# A nanobody against an Achromobacter VCBS domain-containing protein

## The starting interface

The starting design is a 116-residue nanobody lying across threonine-rich strands of its target, a VCBS domain-containing protein from Achromobacter. All structures and binding effects here are computed from models, and none is measured.

Target sequence, possibly one domain of the protein: ALAVGEKLVETFTVTTADGTSSTITVTIDGTNDDPKLSGKTDGAVAEDGATTATGKLDVTDVDASDKHTWTVSNDGKGQYGIFTVDQSGNWKFELDNASDKVQALKDGEKVTDTITVTVDDGNGGTATKTITVTITGTND

Starting nanobody: EVKLVESGGGLVQPGGSLRLSCAASGSDSNLKLMGWYRQTPGKQRDLVADILSDGSPNYGDSVKGRFTISRDNTKNTVYLQMNSLKPEDTAVYYCYGVSYDGDLYWGQGTQVTVSS

Here is the predicted structure of the unmutated complex.
Amino acid sequence: ALAVGEKLVETFTVTTADGTSSTITVTIDGTNDDPKLSGKTDGAVAEDGATTATGKLDVTDVDASDKHTWTVSNDGKGQYGIFTVDQSGNWKFELDNASDKVQALKDGEKVTDTITVTVDDGNGGTATKTITVTITGTND
Amino acid sequence: EVKLVESGGGLVQPGGSLRLSCAASGSDSNLKLMGWYRQTPGKQRDLVADILSDGSPNYGDSVKGRFTISRDNTKNTVYLQMNSLKPEDTAVYYCYGVSYDGDLYWGQGTQVTVSS
Repeated sequence: ALAVGEKLVETFTVTTADGTSSTITVTIDGTNDDPKLSGKTDGAVAEDGATTATGKLDVTDVDASDKHTWTVSNDGKGQYGIFTVDQSGNWKFELDNASDKVQALKDGEKVTDTITVTVDDGNGGTATKTITVTITGTND
Repeated sequence: EVKLVESGGGLVQPGGSLRLSCAASGSDSNLKLMGWYRQTPGKQRDLVADILSDGSPNYGDSVKGRFTISRDNTKNTVYLQMNSLKPEDTAVYYCYGVSYDGDLYWGQGTQVTVSS
């Protein structure tokens, strides 16, 4: 395995049928590519229904030795609830059902909360995805 | 790849109105969410309003009742009607969008100045 900044140089000699020799040099450079994120980026909650939405983001990183740190923007504080992400990419939104903003929603009114999730590979590479949760108001 | 282009900013007196628009173009310009953030110097961007592709709007507390967001999905364009403008509404207004894959795009911003 190559660390960032390391190089592996291999030299091969090829001889043709007429006895002519040529050298092939292969350089393998240790670089850190940004990780890629995929997975569930949508959720839905309702005031009198499921008040928690969950999903999972999956990271793909060509450098298998990278360690991944997951964060959410704004300390997870949305307009209508709280987002969290664990260190395996599982995210959760919990509706703040006691808040004035949520209690003010009319029956059938649909609003949106968002948060940006970032994964950092510890070597300067990052990737982000924005989670969108819809919140539907209900009459009590 | 999506490009967002804002228009409609400018200078207006307190109590006045402006209408901002933002057009999305590119290979994935059918965005699940479009909207606006604003930023004053030295501060973080604050949500103004956003709107889902089904037309469901959402507003920040400081603009609710004064601003109206709408979108025209046939033109991939979002509009922000800003009424009863106050000096504290002065900011750079940034269009933003979120794709169905969760990718976030920003426009370059348009200045709105509310001053006598």

Numbering runs sequentially along each chain rather than following an antibody scheme. Every swap is in the binder.

In CDR1, Lys32 forms a salt bridge with target Asp42 and rests against target Thr132, while Leu33 lies on target Thr112. In CDR2, Asp54 and Ser56 meet target Lys110, and Asn58 and Tyr59 hydrogen-bond to the target loop carrying Gln79. Framework Asp61 pairs with Lys101 in a target helix. CDR3 runs alongside target Lys129 and Thr130. This design is the first running best.

## CDR2 and CDR3 along the strands

Ser56→Glu with Gly102→Leu, versus the running best: a large predicted advantage to the running best. Ser56 originally sits against target Lys110, and the Gly102 backbone hydrogen-bonds to that of target Thr130. The variant cannot be placed reliably on the target. A leucine may crowd the close backbone approach that glycine allows, but this pair cannot separate the two swaps.

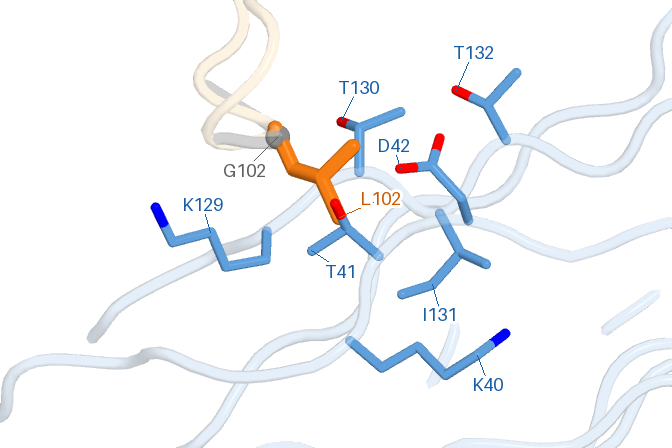
Gly102→Leu overlaid on the earlier pose near target Lys129 and Thr130, with the old residue gray, the new one orange and the target blue. Dashes in these pictures mark polar contacts in a single prediction; some don't hold up in repeat predictions, and the text doesn't count them.

Modeling suggests that, upon Leu52→Tyr and Ser56→His, the binder loses much of its affinity. Leu52 initially only grazes target Lys110, Thr112, Thr132 and Thr134. With rings at both CDR2 positions, no dependable binding arrangement emerges, perhaps because the space beside target Lys110 is too shallow. Neither swap is kept.

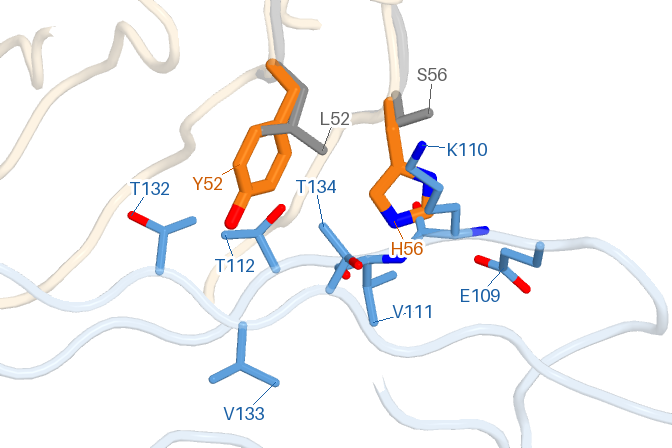
Leu52→Tyr and Ser56→His overlaid on the earlier pose near target Lys110, Thr112 and Thr134.

## The threonine face

With Leu33→Ile and Asp50→Leu in place, the binder is predicted to bind more tightly. Ile33 leans on target Thr132, where leucine lay on Thr112. Position 50 only brushes target Thr112, before and after. Binder Lys32 gains a hydrogen bond to target Thr132, while binder Asn58 loses one to target Tyr80.

Threonine offers a methyl group as well as a hydroxyl, so this surface can accommodate aliphatic side chains. Removing a charge next to it may lower the cost of shedding water, although the pair alone does not show which swap helps. This variant becomes the running best.

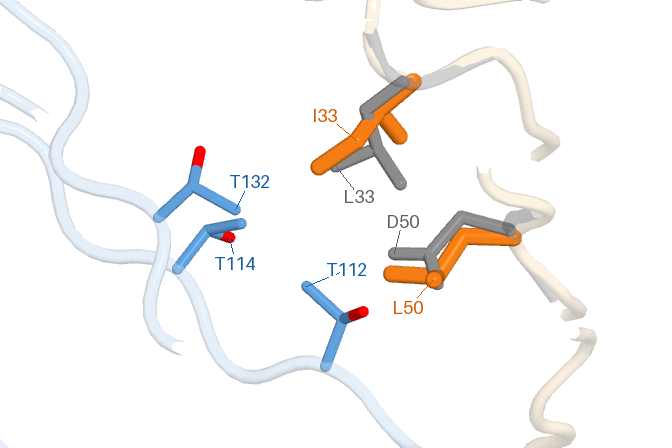
Leu33→Ile and Asp50→Leu beside target Thr112, Thr114 and Thr132.

The Ile33→Asp, Asp54→Glu variant is built from the new running best and is predicted to be by far the weaker binder. It has no well-defined position on the target. Aspartate replaces the nonpolar contact with target Thr132 with a charge, while glutamate lengthens the side chain that pairs with target Lys110. Either could be responsible, and both are dropped.

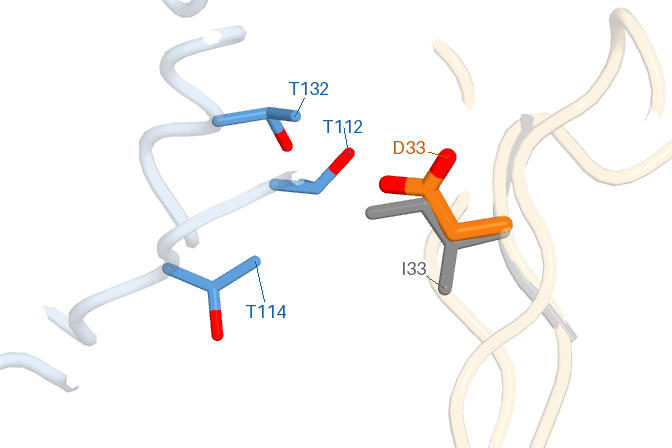
Ile33→Asp overlaid on the earlier pose near target Thr112, Thr114 and Thr132.

Leu52→Phe with Ser56→Asp, versus the running best: the predicted advantage lies heavily with the running best. Both original residues now rest against target Lys110, and the variant's placement is uncertain. Aspartate might seem a natural partner for that lysine, but binder Asp54 already fills the role. A second acid, a bulky ring or both may disturb the fit.

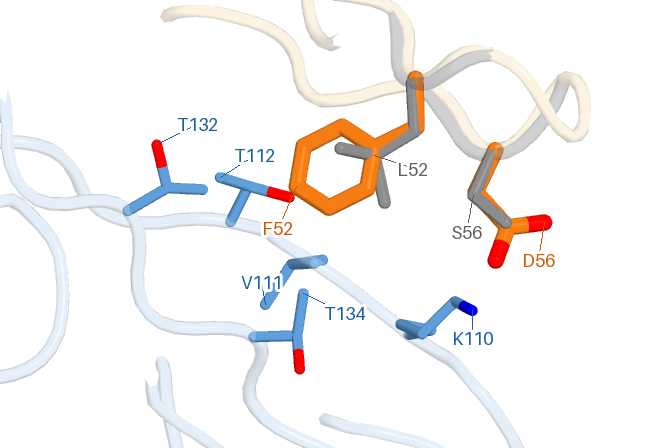
Leu52→Phe and Ser56→Asp overlaid on the earlier pose near target Lys110, Thr112 and Thr134.

Upon Ile33→Leu, modeling suggests that the binder gains affinity. The restored leucine returns the contact from target Thr132 to Thr112. Leucine branches farther from the backbone than isoleucine, which may suit the reach to that threonine.

This variant becomes the running best. It differs from the start only by Asp50→Leu, so the earlier gain can be credited to that swap. In this design, binder Leu52 lies against target Lys110 and Thr134, and binder Tyr96 hydrogen-bonds to target Thr114.

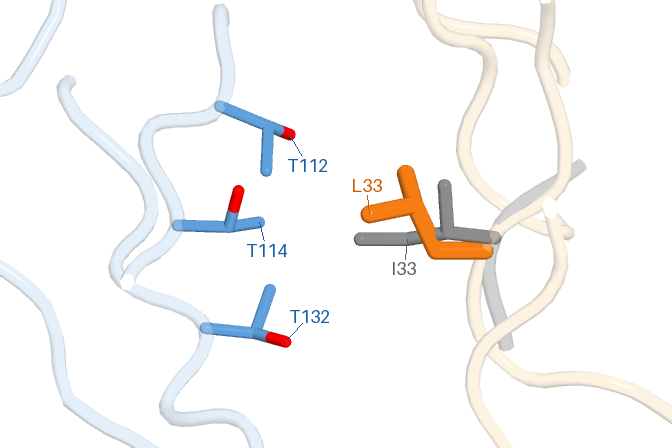
Ile33→Leu beside target Thr112, Thr114 and Thr132.

## CDR3 and the outer part of CDR1

Once Asp103→Gly is introduced, the binder is expected to bind far more loosely. Asp103 forms a salt bridge with target Lys129, and without it the model finds no convincing complex. Glycine removes the charge and adds flexibility right beside Gly102, so it probably loosens the CDR3 backbone pairing too. Asp103 stays.

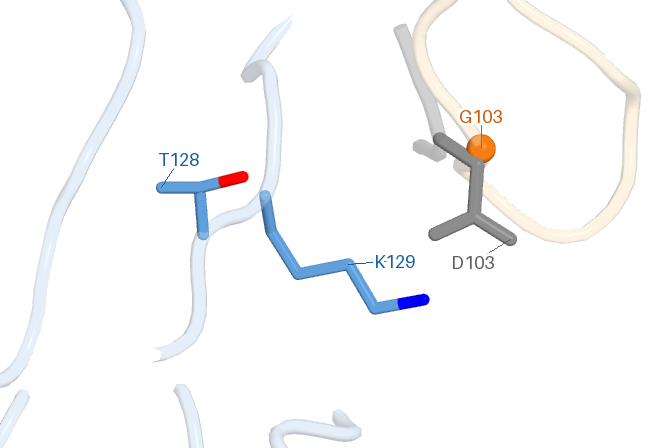
Asp103→Gly overlaid on the earlier pose near target Thr128 and Lys129.

The Leu31→Pro variant is predicted to be neither stronger nor weaker than the running best. Neither residue keeps a lasting contact with the target. Next door, binder Lys32 trades its salt bridge with target Asp42 for a hydrogen bond to the backbone of target Thr41, and the exchange appears roughly even. The running best is unchanged.

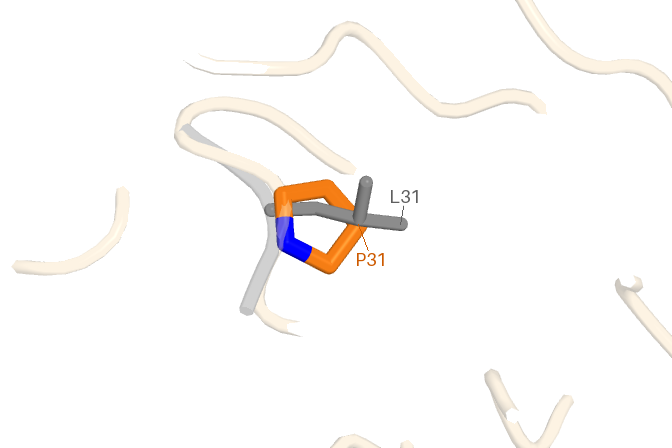
Leu31→Pro, with no target residue close enough to be drawn.

Leu31→Pro with Tyr100→Arg, versus the running best: a wide predicted margin for the running best. Position 31 again stays clear of the target. Tyr100 skims target Thr41 and Asp42, whereas arginine skims only Thr41 and forms no salt bridge. Binder Lys32 gains hydrogen bonds to target Thr41, but binder Leu52 moves from target Lys110 to Thr112, and binder Tyr96 loses its bond to target Thr114.

Since proline alone is neutral, the loss points to arginine, at least in this combination. It may shift how the whole binder sits.

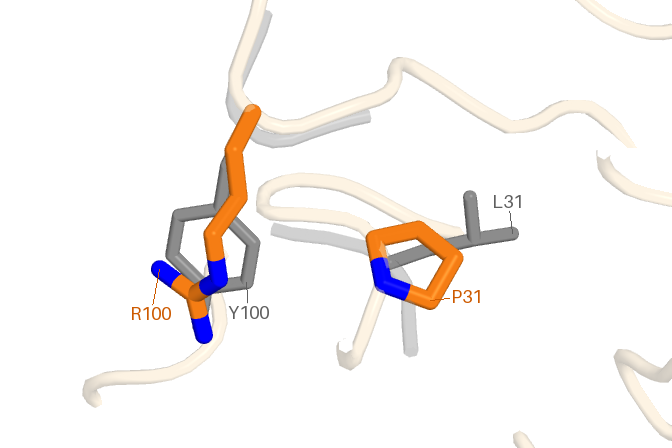
Tyr100→Arg and Leu31→Pro, with no target residue close enough to be drawn.

Modeling suggests that, upon Asn30→Gly, the binder retains its affinity. Neither residue engages the target consistently, so the asparagine side chain seems to contribute little. With nothing gained, the swap is not carried forward.

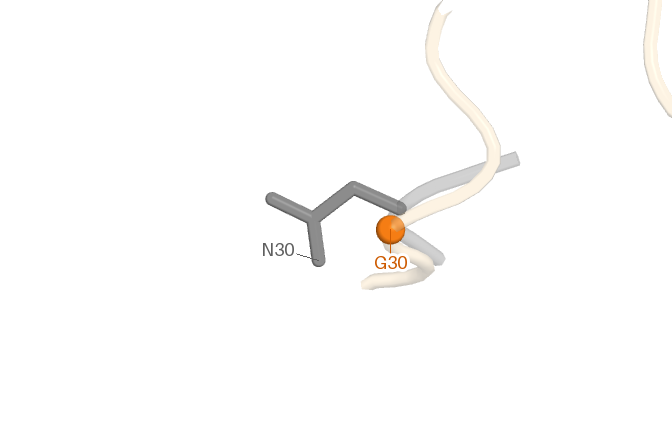
Asn30→Gly, with no target residue close enough to be drawn.

## CDR2 from Lys110 to the target's Gln79 loop

With Leu52→Met and Tyr59→Gln, the binder is predicted to bind more loosely. Methionine settles on target Thr112 and Thr132, leaving leucine's contacts with Lys110 and Thr134. Gln59 loses the backbone hydrogen bond that Tyr59 makes to target Gln79, which suggests that the tyrosine ring helps position the main chain. A new bond from binder Lys32 to target Thr41 does not appear to compensate, and both swaps are set aside.

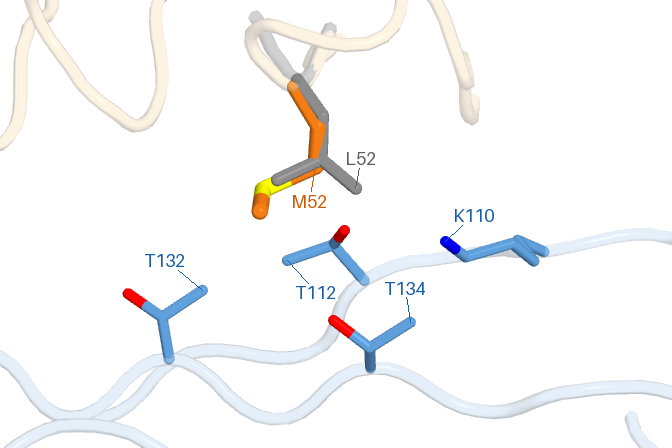
Leu52→Met among target Lys110, Thr112, Thr132 and Thr134.

The Leu50→Lys, Asn58→Asp variant is much the weaker binder in the predictions, with no trustworthy bound arrangement. Asn58 hydrogen-bonds to target Gln79 and the backbone of target Thr112, and rests against target Val111. Aspartate has a similar shape but lacks the amide's ability to donate hydrogen bonds. Lysine, meanwhile, returns a charge to position 50, beside target Thr112. Both are plausible costs, and their shares are unknown.

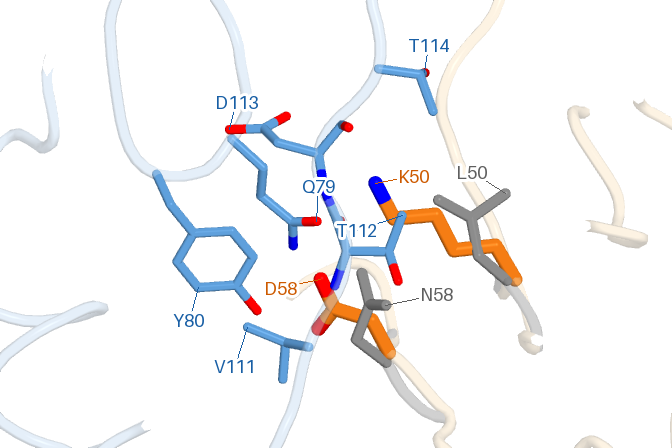
Asn58→Asp and Leu50→Lys overlaid on the earlier pose near target Gln79, Val111 and Thr112.

Ser56→Glu alone, versus the running best: predicted advantage to the running best. Serine sits against target Lys110, whereas glutamate only brushes Lys110 and the neighboring target Glu109. No salt bridge forms, and binder Leu52 also loses its contact with the lysine. Together with the histidine and aspartate variants, this suggests that a small, neutral residue suits position 56, so serine stays.

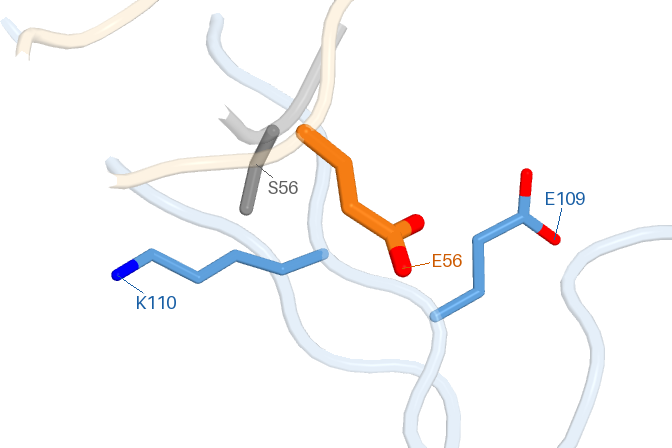
Ser56→Glu beside target Glu109 and Lys110.

## The loops around the target's Thr130 and Thr132

Upon Asp28→Thr, the modeled binder suffers a large loss of affinity. Neither residue has a persistent target contact, yet binder Leu52 parts from target Lys110 and binder Tyr96 loses its bond to target Thr114. Direct contacts do not explain the result. Asp28 may help shape CDR1, and it is retained.

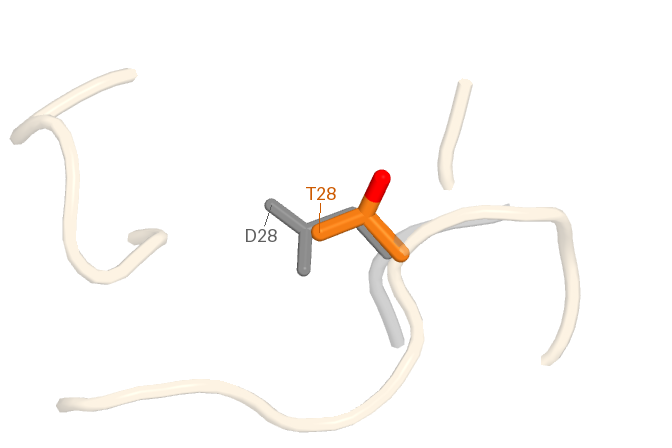
Asp28→Thr, with no target residue close enough to be drawn.

Once Lys32→Tyr is made, the binder is predicted to hold the target far more loosely. Lysine lies against target Asp42 and Thr132 and forms a salt bridge with the aspartate. The tyrosine variant cannot be docked with any certainty. The Leu31→Pro variant tolerates losing that salt bridge, so lysine's slender shape and ability to reach other partners probably matter along with its charge.

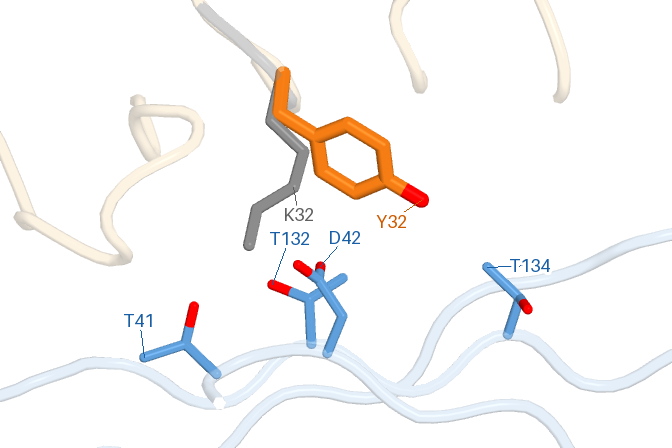
Lys32→Tyr overlaid on the earlier pose near target Thr41, Asp42 and Thr132.

The Leu52→Met, Leu104→Met variant is computed to be a weaker binder than the running best. Met52 again leaves target Lys110 and Thr134 for Thr112 and Thr132. Position 104 only grazes target Thr116 and Thr130 with either side chain. Binder Lys32 loses its contact with target Thr132, and binder Tyr96 its bond to target Thr114. The repeated shift casts suspicion on Met52, although that swap is never tested alone.

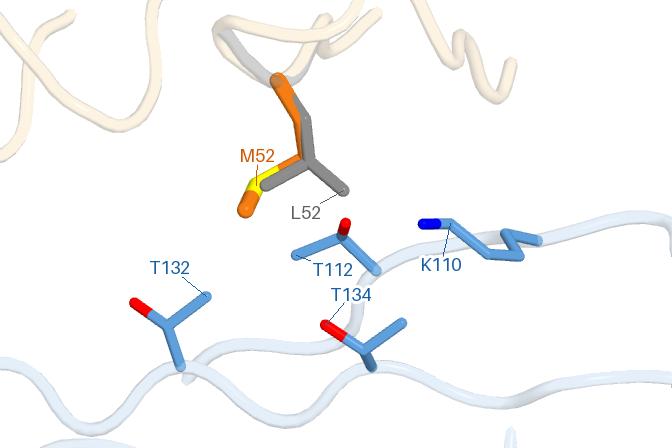
Leu52→Met beside target Lys110, Thr112, Thr132 and Thr134.

Gly102→Ser versus the running best: a large predicted advantage to the running best. Serine keeps the backbone bond to target Thr130, adds a hydrogen bond to target Thr41, and nestles against Thr41 and Lys129. Elsewhere, however, binder Lys32 leaves target Thr132, and both binder Leu52 and the Asp54 salt bridge let go of target Lys110.

Even a small side chain here appears to lever the binder out of position, which also fits the earlier leucine variant. New local contacts can come at the expense of distant ones.

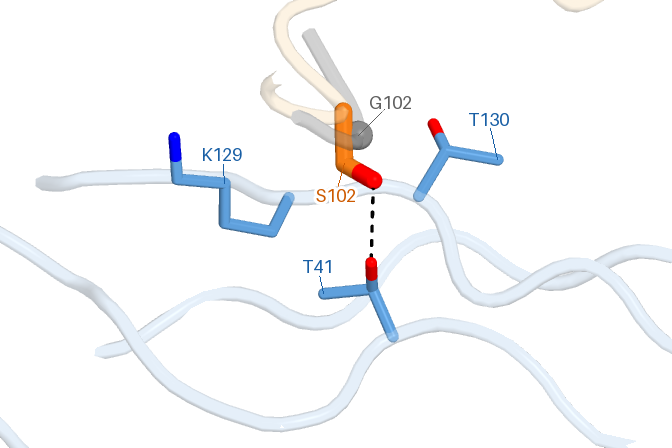
Gly102→Ser beside target Thr41, Lys129 and Thr130.

Modeling suggests that, upon Val98→Ser and Leu104→Gln, the binder's affinity falls steeply. Val98 rests on target Thr130, and Leu104 lightly contacts target Thr116 and Thr130. The variant has no reliable placement. Making both residues polar probably removes nonpolar cover from these threonines, though neither swap can be blamed individually.

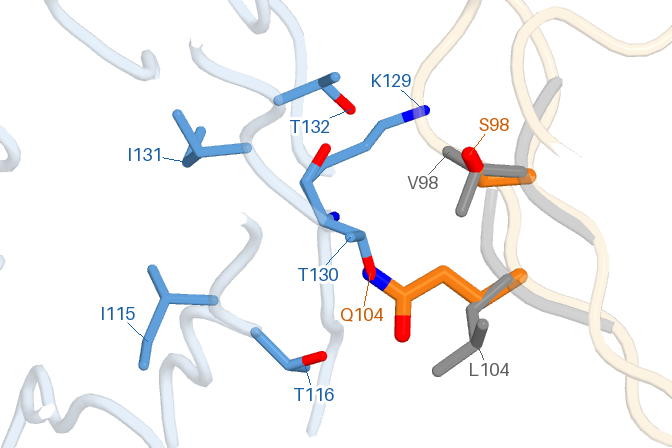
Leu104→Gln and Val98→Ser overlaid on the earlier pose near target Thr116, Thr130 and Thr132.

## What the target wants

The best design overall is the one obtained with Ile33→Leu, whose only net change is Asp50→Leu. Its interface is modeled with confidence, and it is predicted to bind far better than the start. Leu50 itself makes little contact, so the benefit probably comes from removing an unsuitable charge or helping its neighbors settle.

Final nanobody: EVKLVESGGGLVQPGGSLRLSCAASGSDSNLKLMGWYRQTPGKQRDLVALILSDGSPNYGDSVKGRFTISRDNTKNTVYLQMNSLKPEDTAVYYCYGVSYDGDLYWGQGTQVTVSS

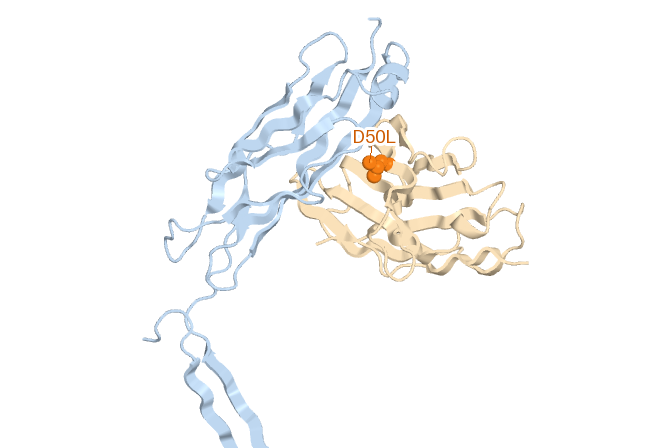
The final complex, with the target pale blue, the binder pale orange and the Asp50→Leu side chain as orange spheres.

Over the target's threonine face, the predictions favor aliphatic side chains of moderate size: leucine at binder positions 33, 50 and 52, with Val98 on target Thr130. Around that face, they favor matched charges, pairing binder Lys32 with target Asp42, Asp54 with Lys110, Asp61 with Lys101 and Asp103 with Lys129. Binder Asn58, Tyr59 and Tyr96 supply hydrogen bonds, and close approaches suit small residues, serine at 56 and glycine at 102. Support is firmest at binder positions 32, 33, 50, 56, 102 and 103, where single differences are compared. The others are changed only in pairs or not at all.

The predictions argue against charges over the threonines, rings at binder position 32 or 52, an extra acid at 56, arginine at 100 and a side chain at 102. Away from the target, binder positions 30 and 31 tolerate the swaps tried, but the predictions favor keeping Asp28 despite its lack of direct contact.